The binder covered a surface of an archaeal dihydroneopterin aldolase made of a helical face rich in small and aliphatic side chains, neighbouring strands, and a loop bearing aromatic residues. It was a 91-residue minibinder with three helices. All structures and outcomes here were a prediction model's assessment of the interface, and none was measured in a laboratory.

Target sequence: MTGQENIYFSPDVTVRERACFETGIKLGALYHILCGIPISSDERTVKSIEKGIEAAISCQPFVKSITIQLNKDKIVGNQSTPFDYDEITGKIIRAEVLIEFESVEIAAKLDWVDDLQYPLMFIESIKEVK

Starting binder sequence: SSAWGAEAGREFLAGPLPRPVSAEVLNYFLDLHAVLVEPSREHAAGVRENWGRMSPAQQRKARRIRDLFRDAIEFFGAVGEILLDNYRANQ

This is the structural model for those sequences.
């Protein structure tokens, strides 16, 4: 992002509102990229997916940090046979992202919330930085 | 979903990257691609060997997983090419 896109945004959109918008884009992107990746409970496979997606998302604009943790207990495929694979769904994903847009820093999460039975994307905190 | 494949991979990192790609980032991503390629071959061989013994539901799932492997390998392959090109350009 070179900042040339800023002219397309309404002048009524604050830096804080823009930061929240960019955060939503990043959470949506990581969710859609992770969902549907074939997976088993094999430790090397799980770790490589976590680290590889973290690496890819870290290359996106405004991403200050990203941590992905796949819940192996929710992975159904266990490699008991050569065709026993599963796919990543929202129930498996936990992610934490730190977004920085200009003077605003946002900590946000994607997490399965048992009480809601839902893979919730939410803002945990918003901080102004100088 | 429809957001996969090589074209989607190139679109995921379209535009200038905000920072030079480090060797660490590149290596993690190449490892991700590798853990898709070898299991996809293992899965294909297992499906081929067992097809006649699989239920219709198992056959449908096997076809879905095959297509997901192909699409993911193409997606992450295209992303990996972009990361590698950036890494090389900045050495």
């Amino acid at each position: 992002m070179t900042g040339q896109e800023n002219i397309y945004f309404s002048p009524d959109v604050t830096v804080r509102e823009r930061a929240c918008f960019e955060t939503g884009i990043k959470l949506g992107a990581l969710y859609h990229i992770l969902c549907g990746i074939p997976i088993s409970s094999d430790e090397r496979t799980v770790k490589s997916i976590e680290k590889g997606i973290e690496a890819a998302i870290s290359c996106q604009p405004f991403v200050k940090s990203i941590t992905i943790q796949l819940n192996k207990d929710k992975i159904v495929g266990n490699q008991s046979t050569p065709f026993d694979y599963d796919e990543i769904t929202g129930k498996i994903i936990r992610a934490e992202v730190l977004i920085e847009f200009e003077s605003v820093e946002i900590a946000a999460k994607l997490d399965w919330v048992d009480d809601l039975q839902y893979p919730l994307m939410f803002i945990e905190s918003i901080k102004e930085v100088k | 979903s429809s957001a996969w494949g090589a074209e989607a991979g190139r679109e995921f990192l379209a535009g200038p990257l905000p920072r030079p790609v480090s060797a660490e980032v590149l290596n993690y991503f190449l490892d991700l691609h590798a853990v898709l390629v070898e299991p996809s071959r293992e899965h294909a061989a297992g499906v081929r060997e067992n097809w006649g013994r699989m239920s219709p539901a198992q056959q449908r799932k096997a076809r879905r997983i095959r297509d997901l492997f192909r699409d993911a390998i193409e997606f992450f392959g295209a992303v990996g090419e972009i990361l590698l090109d950036n890494y090389r350009a900045n050495q």

Each step mutated the best design so far and was judged against it. The first, R19I+Y28T, was predicted to diminish binding. In the binder's loop, R19 had hydrogen-bonded to the backbone of target S58, whereas isoleucine, with no side-chain donor, found no lasting partner. On helix 2, T28 kept the tyrosine's contact with target K51 and added A55. The lost hydrogen bond was a plausible cause, but the mutations were not tested separately.

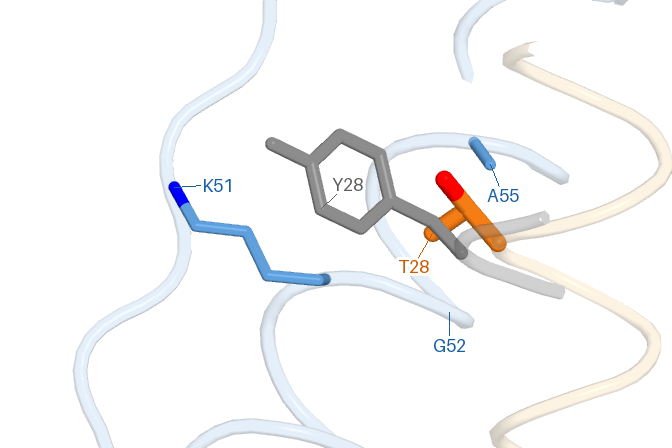
Y28T beside target K51, G52 and A55, with the old side chain in gray, the new one in orange and target residues in blue. Throughout, dashed lines are the polar contacts of just the one model drawn; a bond that most other predictions lack is treated as absent in the text.

F12L, on helix 1, left predicted binding about the same. The phenylalanine had lain against target I33, A56, I57 and Q60. Leucine retained only I33 and the backbone hydrogen bond to Q60, suggesting that the ring's wider reach was dispensable. The starting design was kept.

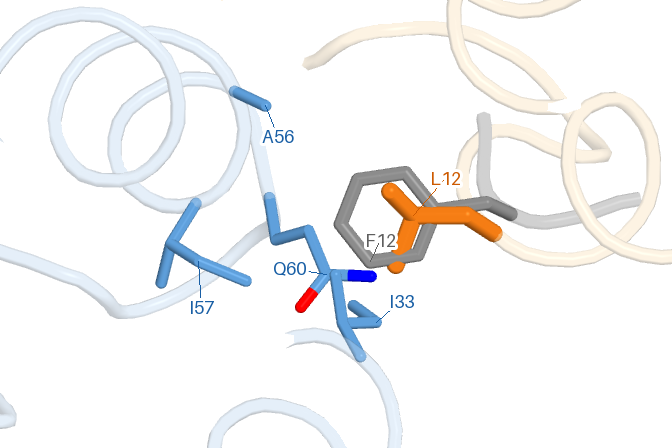
F12L with target I33, A56, I57 and Q60.

N50W+I65V made the design far less likely to bind, by the model. N50 on helix 2 had rested against target F83, and I65 on helix 3 against Y85 and D86. The variant could not be placed reliably, so its contacts were unknown. Either added bulk or a shortened side chain might have spoiled the fit around the target's aromatic loop.

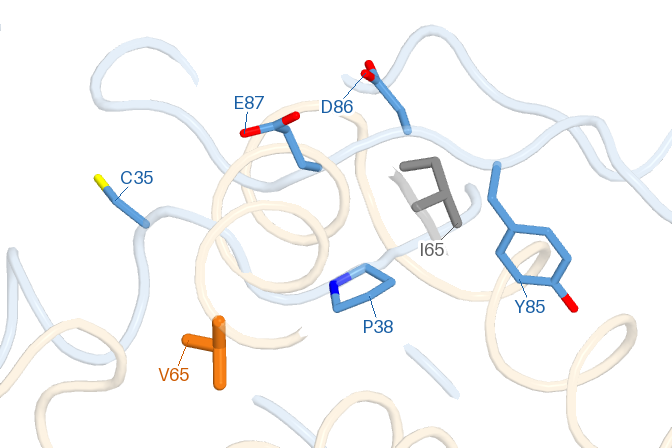
I65V, laid onto the earlier design's pose, with target P38, Y85, D86 and E87.

F12I+H43T was expected to enhance affinity. Like leucine, I12 kept target I33 and the backbone bond to Q60. On helix 2, H43 had contacted target F83 and Y85; the smaller threonine stayed against F83 and hydrogen-bonded to the backbone of P82. Binder L36 and A62 gained contacts with target P38 and F83, respectively, while binder N50 and I65 lost theirs with F83 and D86. A better fit to the loop was possible, though neither mutation could be credited alone. Both were carried forward.

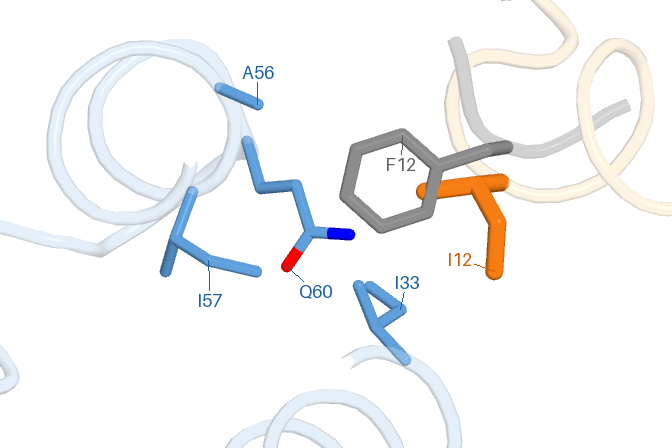
F12I with target I33, A56, I57 and Q60.

F29T, on helix 2, was predicted to diminish binding sharply. The phenylalanine had covered target A56, and with threonine the model settled on no dependable arrangement. A polar hydroxyl may have been ill suited to this nonpolar part of the target helix.

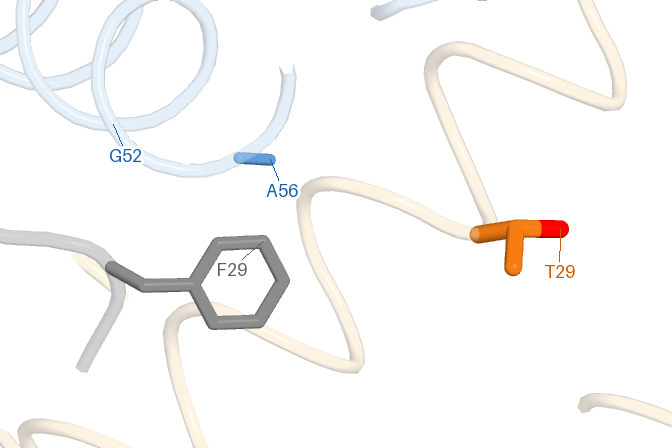
F29T, laid onto the earlier design's pose, with target G52 and A56.

With R64W, on helix 3, expected affinity was greatly reduced. Arginine had formed a salt bridge with target E87, which the bulky, neutral tryptophan could not reproduce. The new complex was too uncertain to interpret, but the result suggested that the charge pair helped anchor this helix.

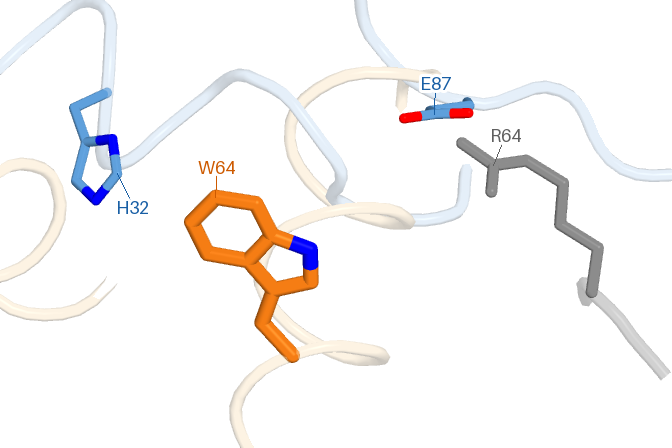
R64W, laid onto the earlier design's pose, with target H32 and E87.

L32R left the design much less likely to bind, by the model. From helix 2, leucine had nestled against target I49, G52 and I53. Arginine kept I49 but turned toward S48, hydrogen-bonding to its backbone, while binder W4 and L36 lost their contacts with the target strand from G36 to P38. The new bond probably could not repay the cost of putting a charge in a hydrophobic site.

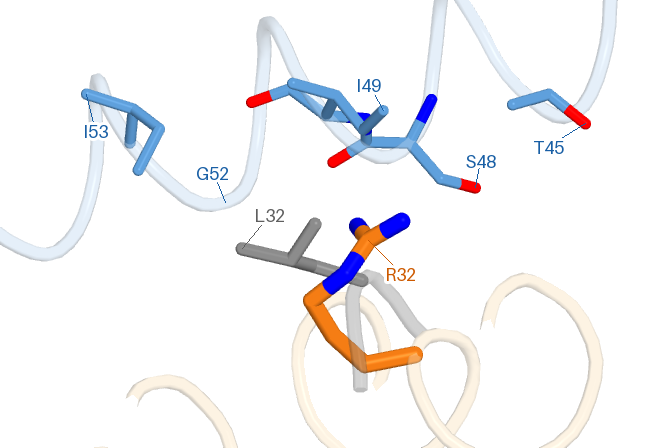
L32R with target S48, I49, G52 and I53.

The next step, L17K+V35F, was expected to reduce affinity severely. L17 in the binder's loop had only grazed target C59, while V35 on helix 2 had sat against S48. No trustworthy placement emerged for the variant. Crowding by the phenyl ring was one possibility, but the lysine could also have contributed.

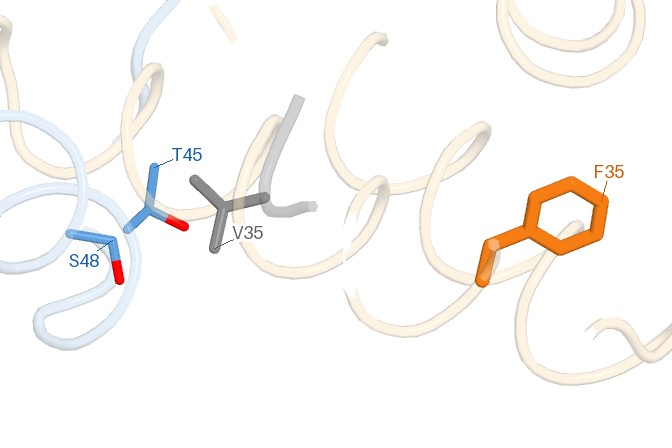
V35F, laid onto the earlier design's pose, with target T45 and S48.

V25F, early in helix 2, was predicted to diminish binding greatly. Valine had contacted target A55, and phenylalanine reached both A55 and S58, but binder W4 lost target G36 and I37. In this version of the binder, the ring may have been accommodated at the expense of the fit elsewhere.

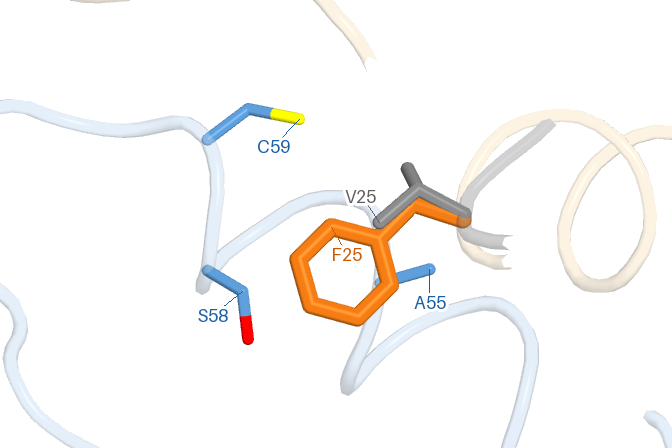
V25F with target A55, S58 and C59.

P16F+V35K made binding less likely, by the model. Binder loop position 16 stayed peripheral, brushing target M1 before and C59 and Q60 afterwards. Lysine exchanged the valine's packing against target S48 for glancing contact with S48 and R44, whose like charge may have been unfavourable. New polar contacts elsewhere, including a salt bridge from binder K61 to target D84, did not rescue the pair.

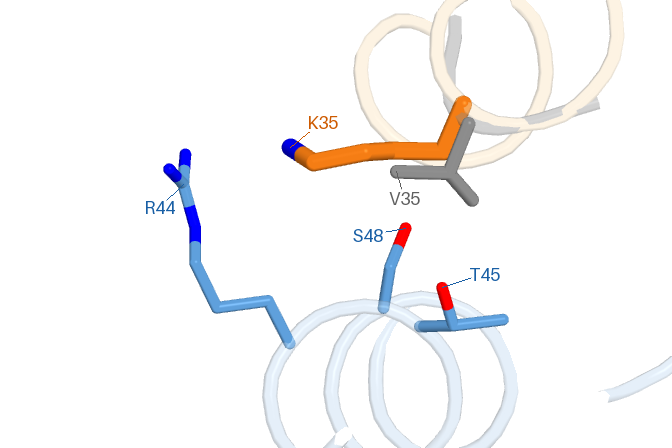
V35K with target R44, T45 and S48.

G46V, on helix 2, was expected to reduce affinity. Glycine had scarcely met target P82 and F83. Valine pressed against P82, but binder W4 again lost target G36 and I37. Filling the space beside the loop may have nudged the binder out of position.

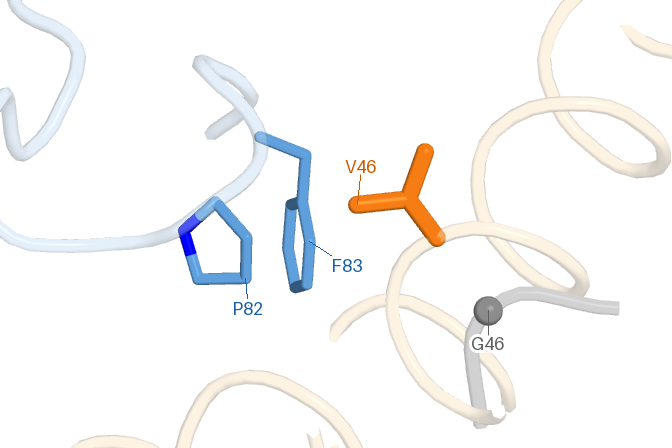
G46V with target P82 and F83.

P39R, in the middle of helix 2, was predicted to boost binding. Proline had leaned on target Y85. Arginine preserved that contact and added a salt bridge with D42 and a hydrogen bond to T45, which apparently outweighed the nearby positive charge of target R44. Removing a proline may also have steadied the helix. Among other shifts, binder D31 gained a hydrogen bond to target S48, and binder T43 lost its bond to P82. The mutation joined F12I+H43T in the best design so far.

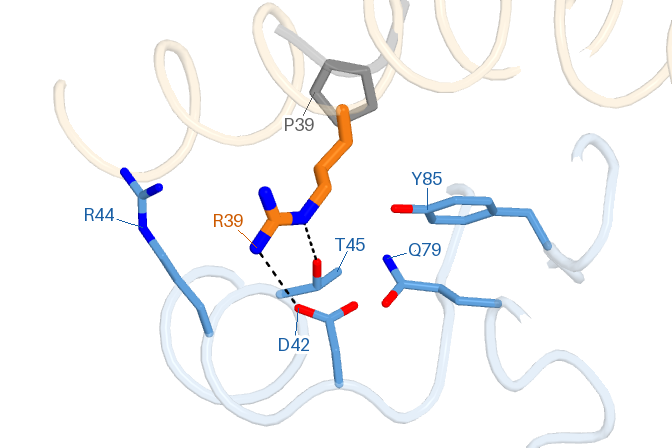
P39R with target D42, R44, T45 and Y85.

P18A+V25A made little difference to expected affinity and was not retained. Binder P18 had lain against target Q60 and P61, whereas alanine only skimmed C59 and Q60. A25 kept target A55 but gave up C59. Binder R19 meanwhile gained hydrogen bonds to the target backbone at C59, Q60 and V63, perhaps offsetting the lost packing.

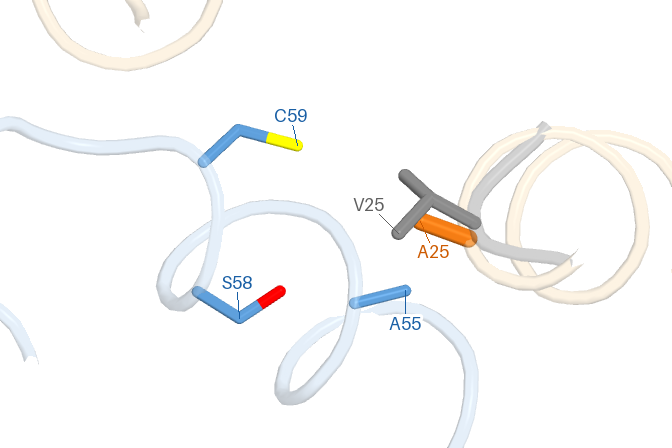
V25A with target A55, S58 and C59.

V35K+L68K made the design far less likely to bind, by the model. K35 kept the valine's contact with target S48 but not R44. On helix 3, L68 had covered target G36, P38 and E87; lysine held P38 and formed a salt bridge with E87, but lost G36. Stripping water from the new charges may have cost more than the bridge returned, although the share of each mutation was unresolved.

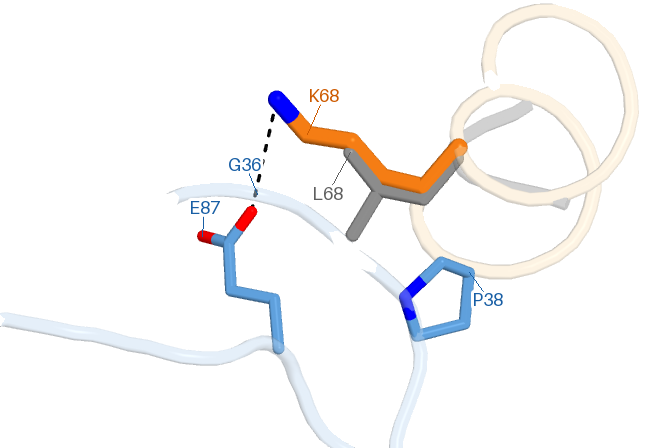
L68K with target G36, P38 and E87.

F29V was expected to enhance affinity. Where phenylalanine had contacted target A56, valine met both A55 and A56. Binder I12 also regained target I33, and binder L13 and P18 shifted onto C59 as V25 left it. Valine and threonine are close in shape, so the contrast with F29T pointed to a need for nonpolar character, though that earlier variant also lacked R39. F29V was carried forward.

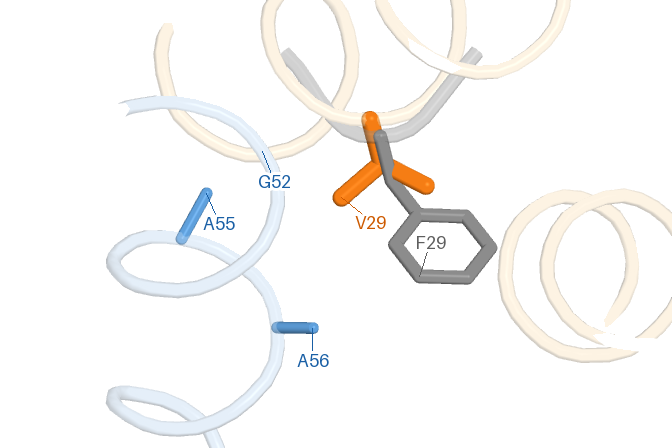
F29V with target G52, A55 and A56.

With V25Y+V47I, predicted binding was essentially unchanged, and the pair was set aside. Tyrosine extended the valine's contact from target A55 to S58 and C59, while position 47 on helix 2 stayed against target F83. Unlike V25F, this variant tolerated a ring at position 25. The smaller V29 one turn away may have made room, but the contacts did not establish why.

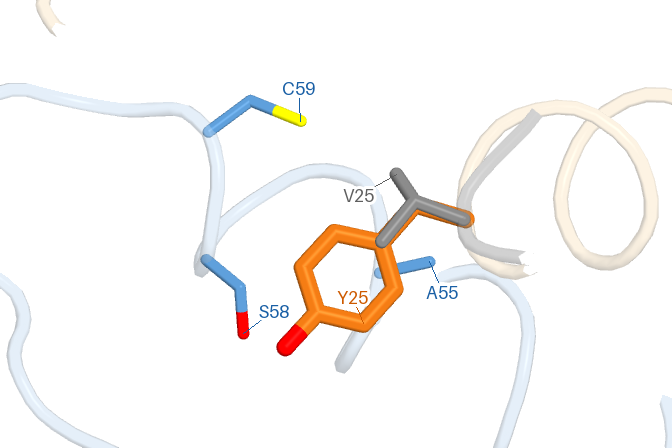
V25Y with target A55, S58 and C59.

D31T, on helix 2, left the design about as likely to bind, by the model, and was not adopted. Aspartate had hydrogen-bonded to target S48, which threonine hardly reached. That bond therefore seemed to contribute little, as is common where water competes for polar groups.

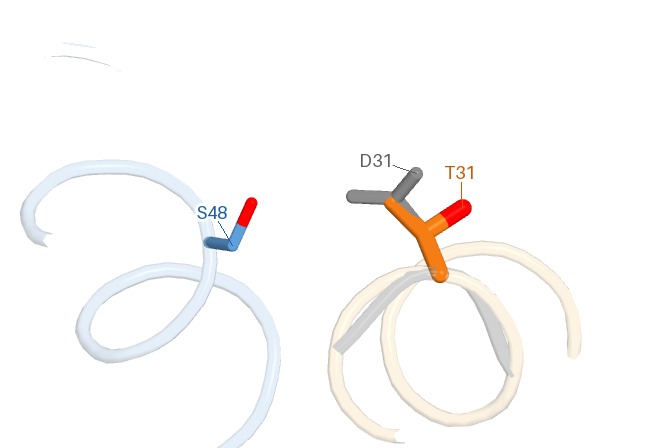
D31T with target S48.

The best design overall carried F12I+F29V+P39R+H43T. It had a confidently modelled interface and was predicted to be far more likely to bind than the start.

Final binder sequence: SSAWGAEAGREILAGPLPRPVSAEVLNYVLDLHAVLVERSRETAAGVRENWGRMSPAQQRKARRIRDLFRDAIEFFGAVGEILLDNYRANQ

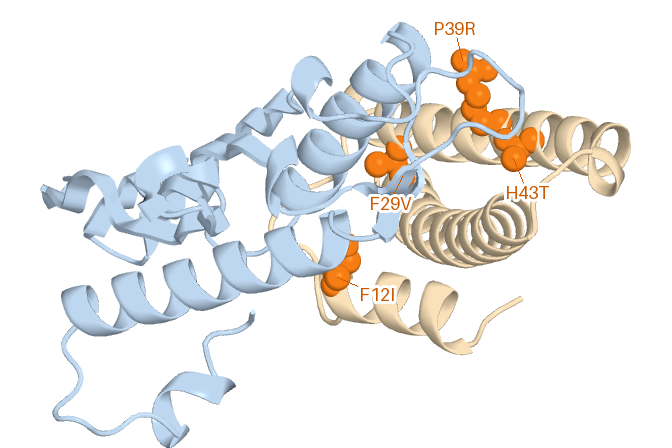
The final complex, with the target in pale blue, the binder in pale orange and side chains that differ from the start as orange spheres.

The predictions favoured a binder that laid nonpolar side chains along the target helix: valine at 29 against A55 and A56, leucine at 32 against I49 and G52, and probably valine at 35 beside S48. Arginines suited positions 39 and 64, where they reached target D42 and E87. Binder I65, L68 and F69 supplied hydrophobic cover around target P38 and Y85, and F75 and F76 around I33 and I37, though their individual contributions were not isolated. Beside target P82 and F83, the favoured design kept glycine at 46 and had threonine at 43, the latter tested only alongside F12I. An aliphatic residue sufficed at binder position 12, the hydrogen bond from 31 was optional, and a small side chain was the safer choice at 25. The predictions argued against threonine at 29, a positive charge at 32, added bulk at 46 and tryptophan at 64, and, on the evidence of paired mutations only, against lysine at 35 or 68 and large rings at 35 or 50.